# Side-chain replacements in a nanobody against a Rhizobium Bro-N protein

The target was a Bro-N domain-containing protein from Rhizobium.

Target sequence: MNTVTCHGHTIRMLNISGTIWIAAPDALRALGVDIARKGASVHLQKLPRTEVRLVTSSQYPDLFAGRRGNPRMNLVTEQGLALLREQSGKFCAG

Starting nanobody, numbered sequentially along the chain: QVQLVESGGGLVQVGGSLRLSCVVSGSISGHNTMGWYRQAPGKRREMVADILSIGLPFYAGSVKGRFTISRDNAKKTSYLQMNNVKPEDTGVYYCRLRSPTEYWGQGTQVTVSS

This is the structural model for those sequences.
């Protein structure tokens, strides 16, 4: 697992079988989307299934880093992120 | 007619630095991933670093903190800055483009000598 910081937002990323996947909650927060009220998954329903993937803490324990939390998390591809950006603006300027 | 051309390989002393470049020619999608893979003799080809078109980098654990990937989208070029090189970094380094199809360069040899 890799992380980068962009304007105070931590972005978690994984390479799965040669494809980079991005933690959807991190991507949405970096886009300025409020996910505290309705969660992340409601914002992903319009994305093609090929661009979104649900993973569990048993599959990728480092992604959940020992914190209490949801044992599952959505990931998005770069293409999924591009589709989300069309709605809200620049992602991690610079 | 997409082609990838690597440059910058060669001999480097342990602890030294080397910069690899990869220029992409031909028409490519604006949403692409550029990257560097390497293959040492007797080993499988492995990911070294990837960088998304939006500038987000991803590194193999073995090179994180020592190597830096960057890209210039206007020049369609990726760079791999290799610092503090180790003997384990020896191998053929391949440029990779995923857009969305996958393209590979011919490779450039990096040899780390003591």
């Amino acid at each position: 697992m890799n992380t980068v910081t962009c304007h105070g937002h931590t972005i978690r990323m994984l390479n799965i079988s040669g494809t980079i996947w991005i933690a959807a909650p991190d991507a949405l927060r970096a886009l300025g989307v409020d996910i505290a009220r309705k969660g992340a998954s409601v914002h992903l329903q319009k994305l093609p299934r090929t661009e979104v993937r649900l993973v569990t803490s048993s599959q990728y324990p480092d992604l959940f880093a020992g914190r209490r939390g949801n044992p599952r998390m959505n990931l998005v591809t770069e293409q999924g992120l591009a589709l989300l950006r069309e709605q809200s603006g620049k992602f991690c300027a610079g | 007619q997409v082609q990838l051309v690597e440059s910058g390989g060669g001999l480097v002393q342990v602890g030294g630095s080397l910069r690899l470049s990869c220029v992409v020619s031909g028409s490519i999608s604006g949403h692409n991933t550029m990257g560097w893979y390497r293959q040492a003799p007797g080993k499988r080809r492995e990911m070294v670093a990837d960088i998304l078109s939006i500038g987000l980098p991803f590194y193999a654990g073995s090179v994180k903190g020592r190597f830096t990937i960057s890209r210039d989208n206007a020049k369609k070029t990726s760079y791999l800055q290799m610092n503090n090189v180790k003997p384990e970094d020896t191998g053929v380094y391949y440029c990779r483009l995923r857009s969305p199809t996958e393209y590979w360069g011919q490779g450039t040899q990096v040899t780390v000598s003591s």

All structures and outcomes described here were computed, and none was measured in the lab.

## Design 1: Y59R

Y59R left predicted affinity about where it started. It exchanged an aromatic ring in the nanobody's CDR2 loop for a long, positively charged side chain. Neither version had a reliable modelled position on the target, so the starting sequence remained the incumbent, the best design so far.

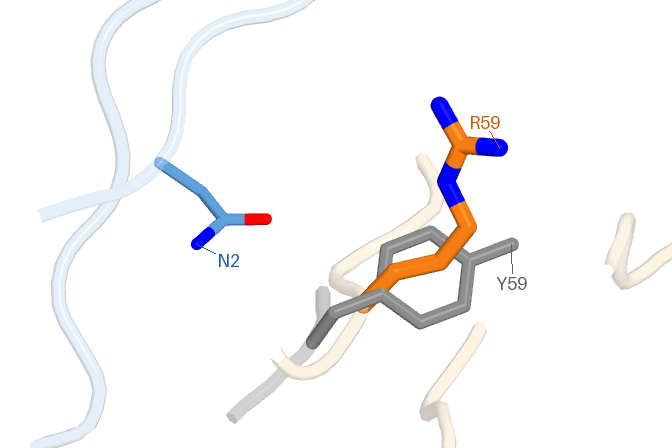
Y59R beside target N2, with the old side chain in gray, the new one in orange and target residues in blue. Dashes in these pictures mark polar contacts in a single prediction; the text counts only contacts that most of the models share.

## Design 2: T33W + I54W

T33W + I54W underperformed the incumbent in silico. The pair put bulky tryptophans into CDR1 and CDR2. With the docking still uncertain, no contacts explained the decline, and neither replacement could be singled out.

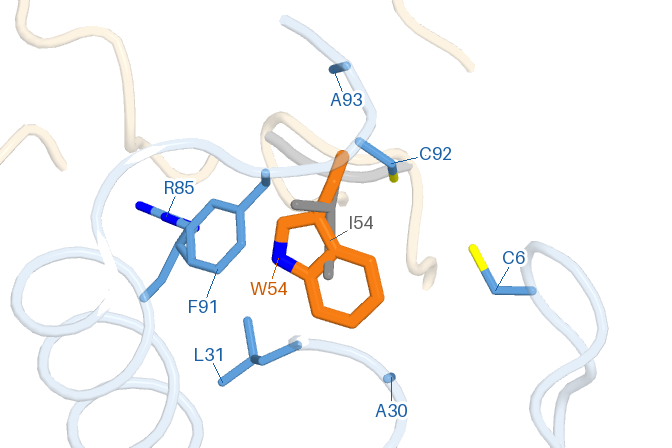
I54W with target residues including L31, R85 and F91, the old binder laid onto the new pose.

## Design 3: T33L

With T33L, the nanobody was predicted to bind more weakly. Leucine removed a hydroxyl from CDR1 and added hydrophobic bulk. Both designs that enlarged position 33 had fared worse, but without a trustworthy complex the reason stayed unclear.

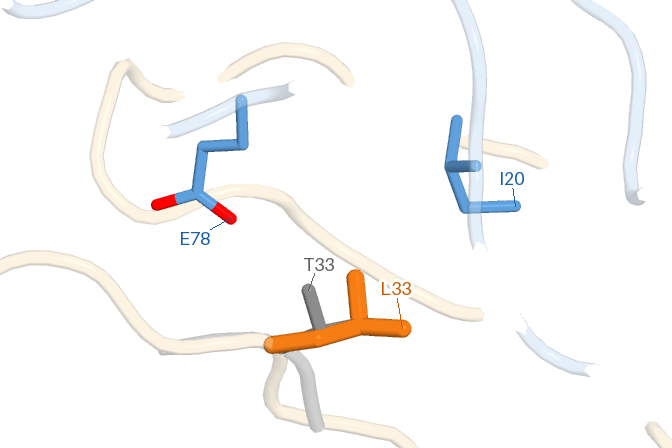
T33L near target I20 and E78.

## Design 4: D50E + Y59F

D50E + Y59F performed much like the incumbent in silico. These conservative CDR2 replacements lengthened an acidic side chain by one carbon and took the hydroxyl off an aromatic ring. The binding orientation remained unresolved, and neither was kept.

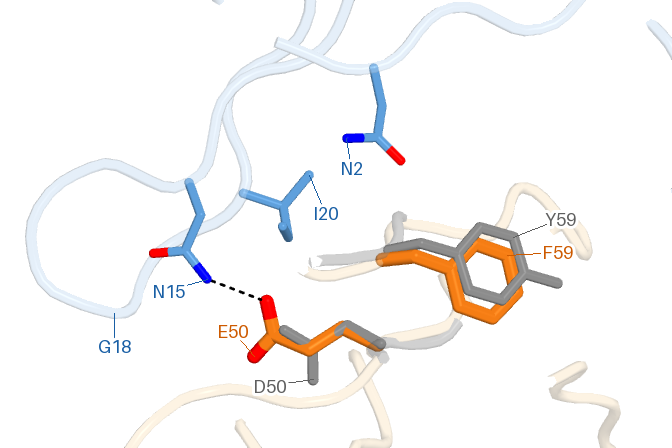
D50E + Y59F with target N2, N15, G18 and I20.

## Design 5: L52Y

L52Y lowered predicted affinity. A branched aliphatic side chain in CDR2 gave way to a larger ring with a polar tip. Neither model was dependable enough to show why that hurt.

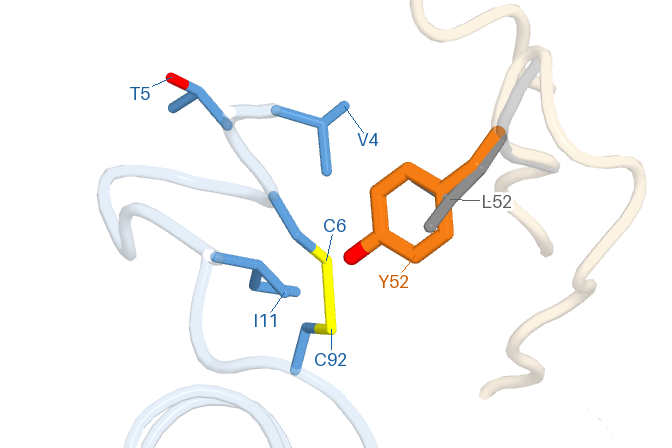
L52Y with target V4, C6 and I11, the old binder laid onto the new pose.

## Design 6: F58T

The F58T design was predicted to bind more weakly than the incumbent. It traded a CDR2 aromatic ring for a small polar group. Threonine offers less surface to bury, although the uncertain docking left that explanation a guess.

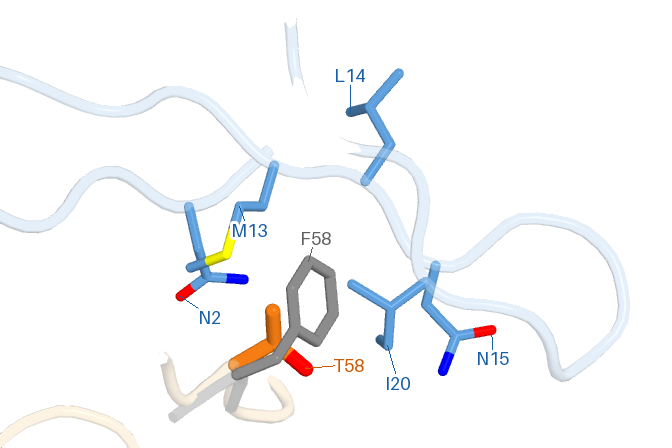
F58T with target N2, M13, L14, N15 and I20.

## Design 7: F58Y

F58Y outperformed the starting sequence in silico and became the incumbent. For the first time, the nanobody had a well-defined place on the target. Its Y58 lay against the target's strand residues N2, M13, L14, N15 and I20, and formed a hydrogen bond to the backbone of N15.

Tyrosine differs from phenylalanine by a single hydroxyl. That group probably anchored the ring, adding a directional bond to otherwise unspecific packing.

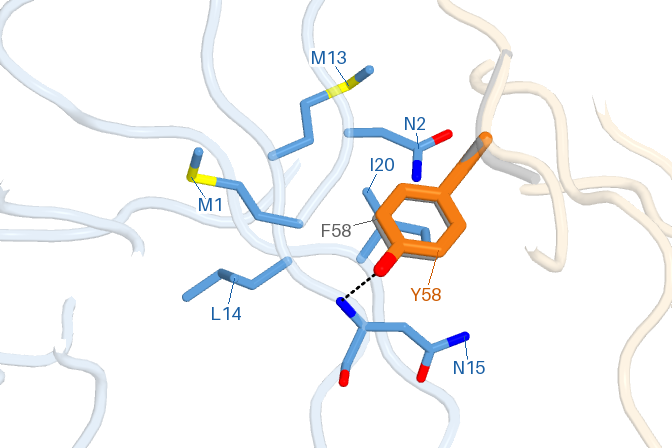
F58Y with target M1, N2, M13, L14, N15 and I20.

## Design 8: L56K

Predicted affinity fell sharply with L56K. In the incumbent, L56 of CDR2 rested on the target's M13, F91 and C92, whereas the lysine version could not be placed with confidence. Burying a charge among such nonpolar side chains is costly, which likely explained the loss.

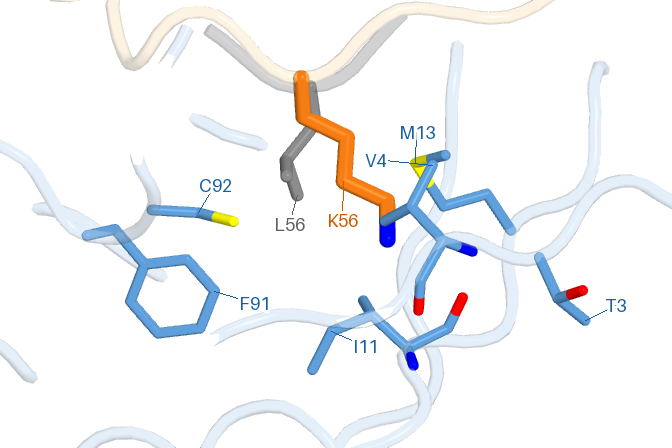
L56K with target M13, F91 and C92, the variant laid onto the earlier design's pose.

## Design 9: R96H

R96H underperformed in silico. Arginine at this CDR3 position had donated a hydrogen bond to the backbone of G18, in a target loop. With histidine, the whole binding arrangement became uncertain. The shorter side chain may have been unable to reach that backbone, so R96 stayed.

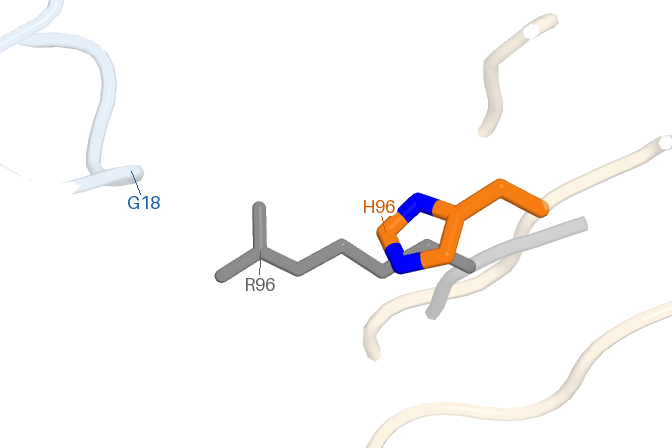
R96H beside target G18.

## Design 10: H31V

H31V was predicted to bind much more tightly and took over as the incumbent. The CDR1 histidine had touched A82 on a target helix, while valine sat against E78 and Q79, about a turn earlier. The nanobody's I54 also changed partners, leaving target L81 for E78.

Valine cannot hydrogen-bond through its side chain, but it can pack on the carbon stems of glutamate and glutamine. Its compact shape probably let both loops settle better against the helix.

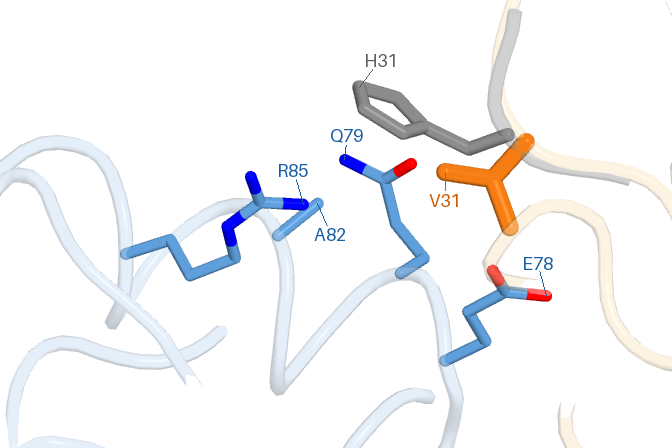
H31V with target E78, Q79, A82 and R85.

## Design 11: L56F + R98K

L56F + R98K raised predicted affinity, and both replacements were carried forward. In the incumbent, L56 contacted the target's V4, I11, M13 and F91. Phenylalanine kept all of these and also reached C6, although the nanobody's P57 lost touch with V4. In CDR3, lysine only grazed target G18 and T19, as arginine had.

Fuller coverage of the hydrophobic patch was a plausible explanation, but the paired change could not establish which replacement helped.

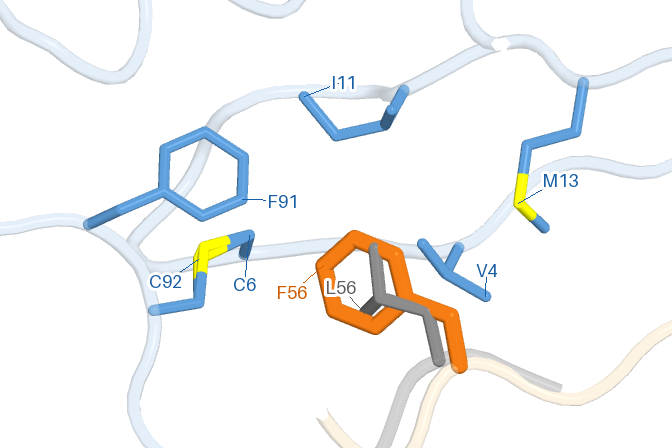
L56F with target V4, C6, I11, M13, F91 and C92.

## Design 12: V31H

V31H, which restored the original histidine, was predicted to bind far more weakly. The side chain left the target's E78 and Q79 and returned to A82, and the nanobody's I54 lost its packing on E78. A new contact between binder K98 and target T19 did not compensate. Valine's advantage had therefore held in a second sequence background.

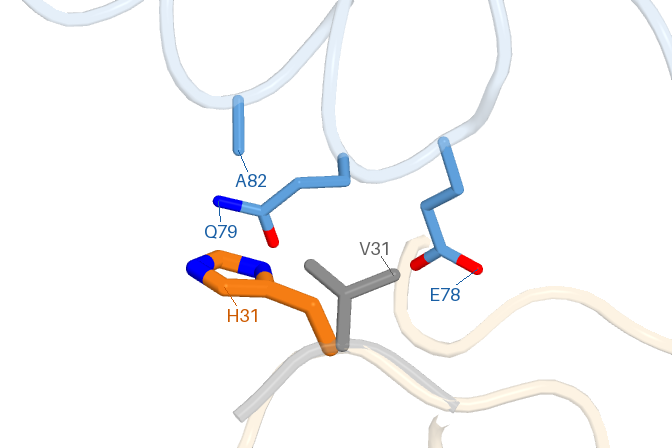
V31H with target E78, Q79 and A82.

## Design 13: F56V

Predicted affinity was lower with F56V. Valine still touched the target's V4 and M13, but no longer reached C6, I11 or F91. Together with the lysine result, this suggested that position 56 needed both nonpolar character and enough size to span the patch.

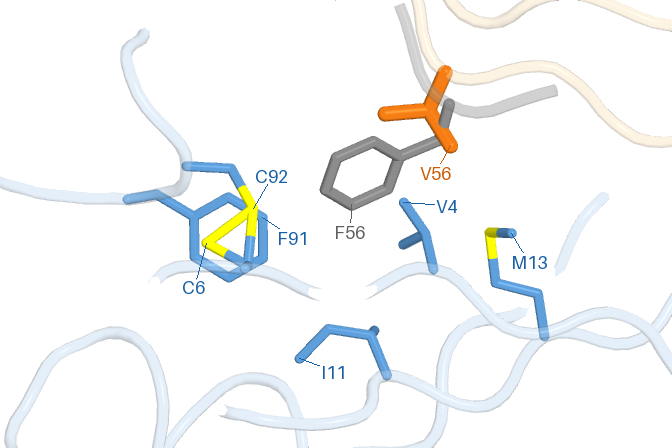
F56V with target V4, C6, I11, M13, F91 and C92.

## Design 14: S53N

S53N underperformed the incumbent by a wide margin in silico. S53 of CDR2 had hydrogen-bonded to the target's E78 through both its backbone and its side chain. With asparagine, no reliable complex emerged. An amide can also donate hydrogen bonds, but it is larger than a hydroxyl and probably did not fit this close arrangement.

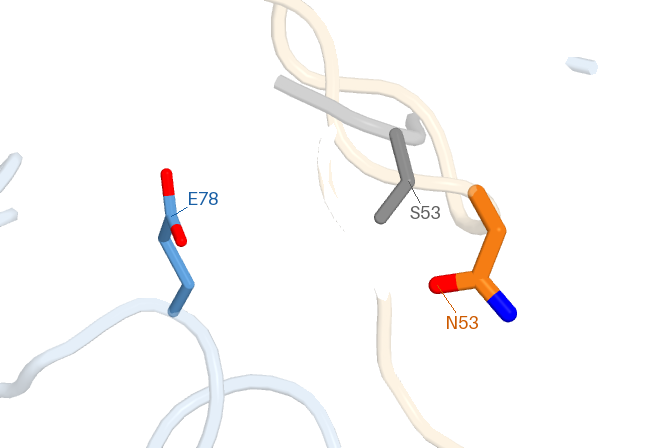
S53N beside target E78.

## Design 15: D50M

The D50M design was predicted to bind more tightly, making it the new incumbent. Aspartate in CDR2 had formed a hydrogen bond to the target's N15 while lying against I20. Methionine gave up that bond and packed on both residues.

One bond may not have repaid the cost of stripping water from a carboxylate next to isoleucine. This reading also fitted the earlier D50E + Y59F design, which kept the charge and brought no gain.

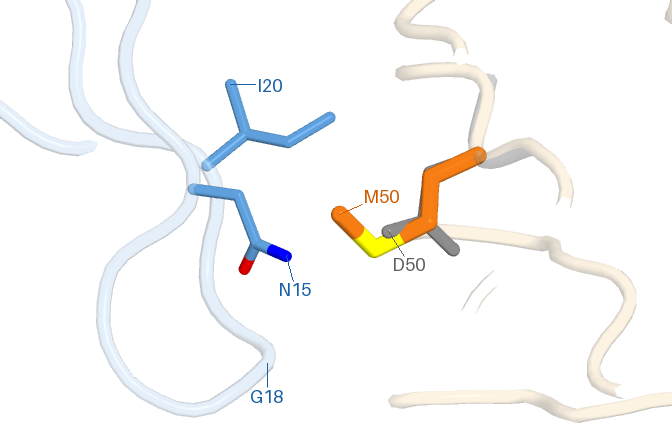
D50M with target N15, G18 and I20.

## Design 16: L52N

L52N reduced predicted affinity. Leucine had bridged the target's strand residues I20 and I22 and helical E78, while asparagine retained only E78. Binder M50 picked up target G18, and binder Y58 gained a hydrogen bond to the backbone of target M1, but these additions fell short.

The lost hydrophobic packing was the likely cause. Since tyrosine had also done worse here, a medium-sized aliphatic side chain seemed the best match.

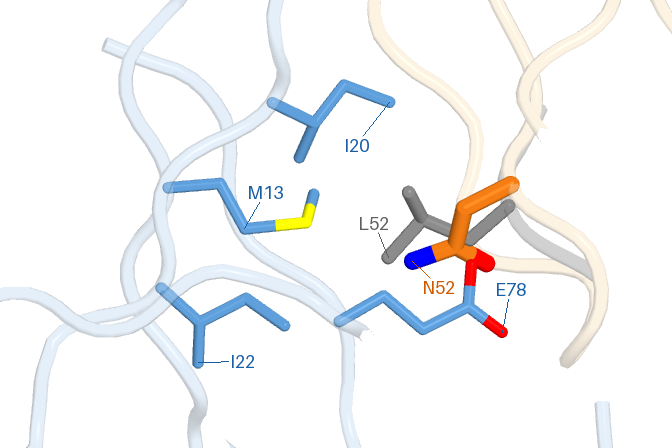
L52N with target M13, I20, I22 and E78.

## Design 17: V31N + Y58N

With V31N + Y58N, predicted affinity was much lower. The pair put small amides in place of the valine against target E78 and Q79 and the tyrosine spread across the target's strands. The model no longer settled on a credible orientation. Either replacement, or both, could have been responsible.

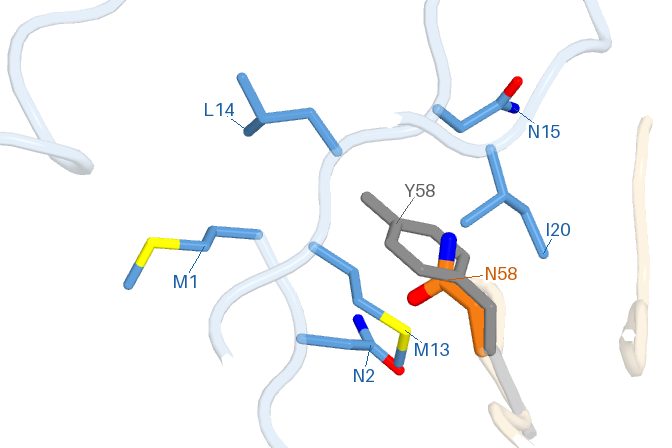
Y58N with target N2, M13, N15 and I20, the variant laid onto the earlier design's pose.

## Design 18: Y58T

Y58T was predicted to bind far more weakly than the incumbent. Threonine held on to the target's N2, M13 and I20, but lost M1, L14 and N15, including the hydrogen bond to the N15 backbone. It had a hydroxyl, yet apparently lacked the reach to deliver it. Given that tyrosine had also outperformed phenylalanine, the site seemed to favor ring and hydroxyl together.

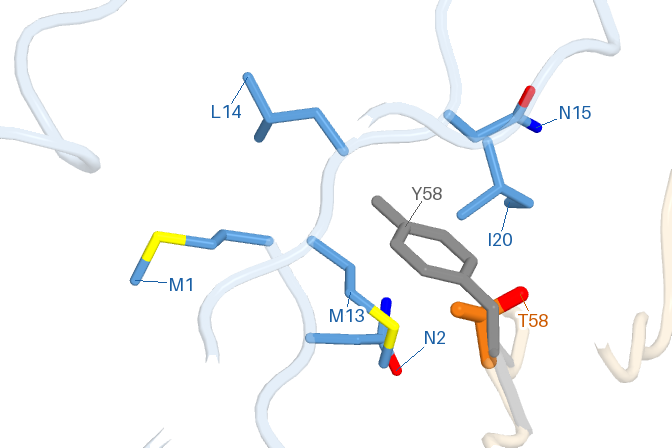
Y58T with target M1, N2, M13, L14, N15 and I20.

## Design 19: K98S

K98S made no appreciable difference to predicted affinity, and the incumbent stayed. Lysine had only brushed the target's G18 and T19, and serine made no consistent contact. Length and charge at this CDR3 position appeared to matter little.

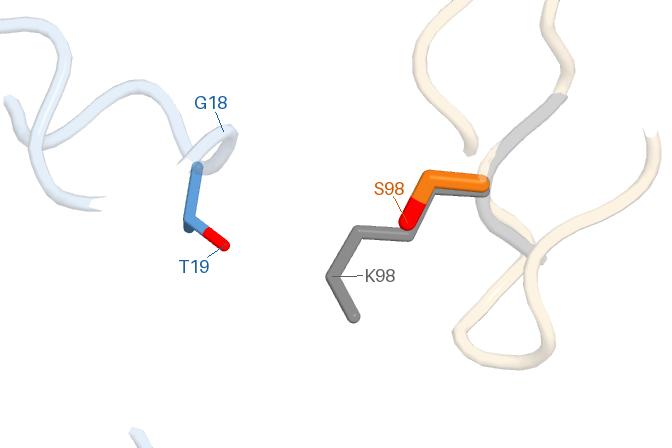
K98S near target G18 and T19.

## What the predictions favor against this target

The best overall was design 15, carrying H31V + D50M + L56F + F58Y + R98K. It had a confidently modelled interface and was predicted to bind much more tightly than the starting nanobody.

Its sequence: QVQLVESGGGLVQVGGSLRLSCVVSGSISGVNTMGWYRQAPGKRREMVAMILSIGFPYYAGSVKGRFTISRDNAKKTSYLQMNNVKPEDTGVYYCRLKSPTEYWGQGTQVTVSS

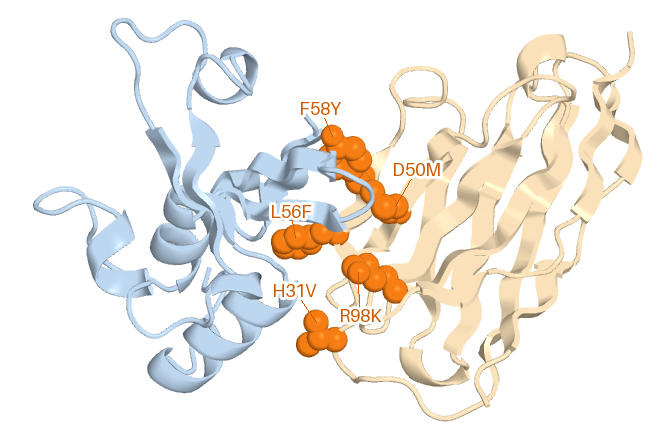
The whole final complex, with the target in pale blue, the binder in pale orange and side chains that differ from the start as orange spheres.

CDR2 carried most of the interface. Along the target's strands, the predictions favored tyrosine at binder position 58, packing broadly and bonding to the backbone of target N15. Position 56 called for a large hydrophobe over target V4, C6, I11, M13 and F91. Methionine at 50 and leucine at 52 suited the surface around target I20. Binder P57 touched target V4, while binder Y59 bonded to target N2 through its own backbone.

At the target helix, compact side chains were preferred: valine at binder position 31 against E78 and Q79, and serine at 53 bonding to E78. The neighboring binder residue I54 added packing and a backbone hydrogen bond to that same glutamate. In CDR3, the models favored keeping arginine at 96 for the backbone of target G18, while position 98 was tolerant.

The predictions argued against charge at binder positions 50 and 56, smaller side chains at 56 and 58, and asparagine or tyrosine at 52. Histidine at 31 or 96 and asparagine at 53 were also disfavored, as was added bulk at 33, though that last result had no reliable structure to explain it.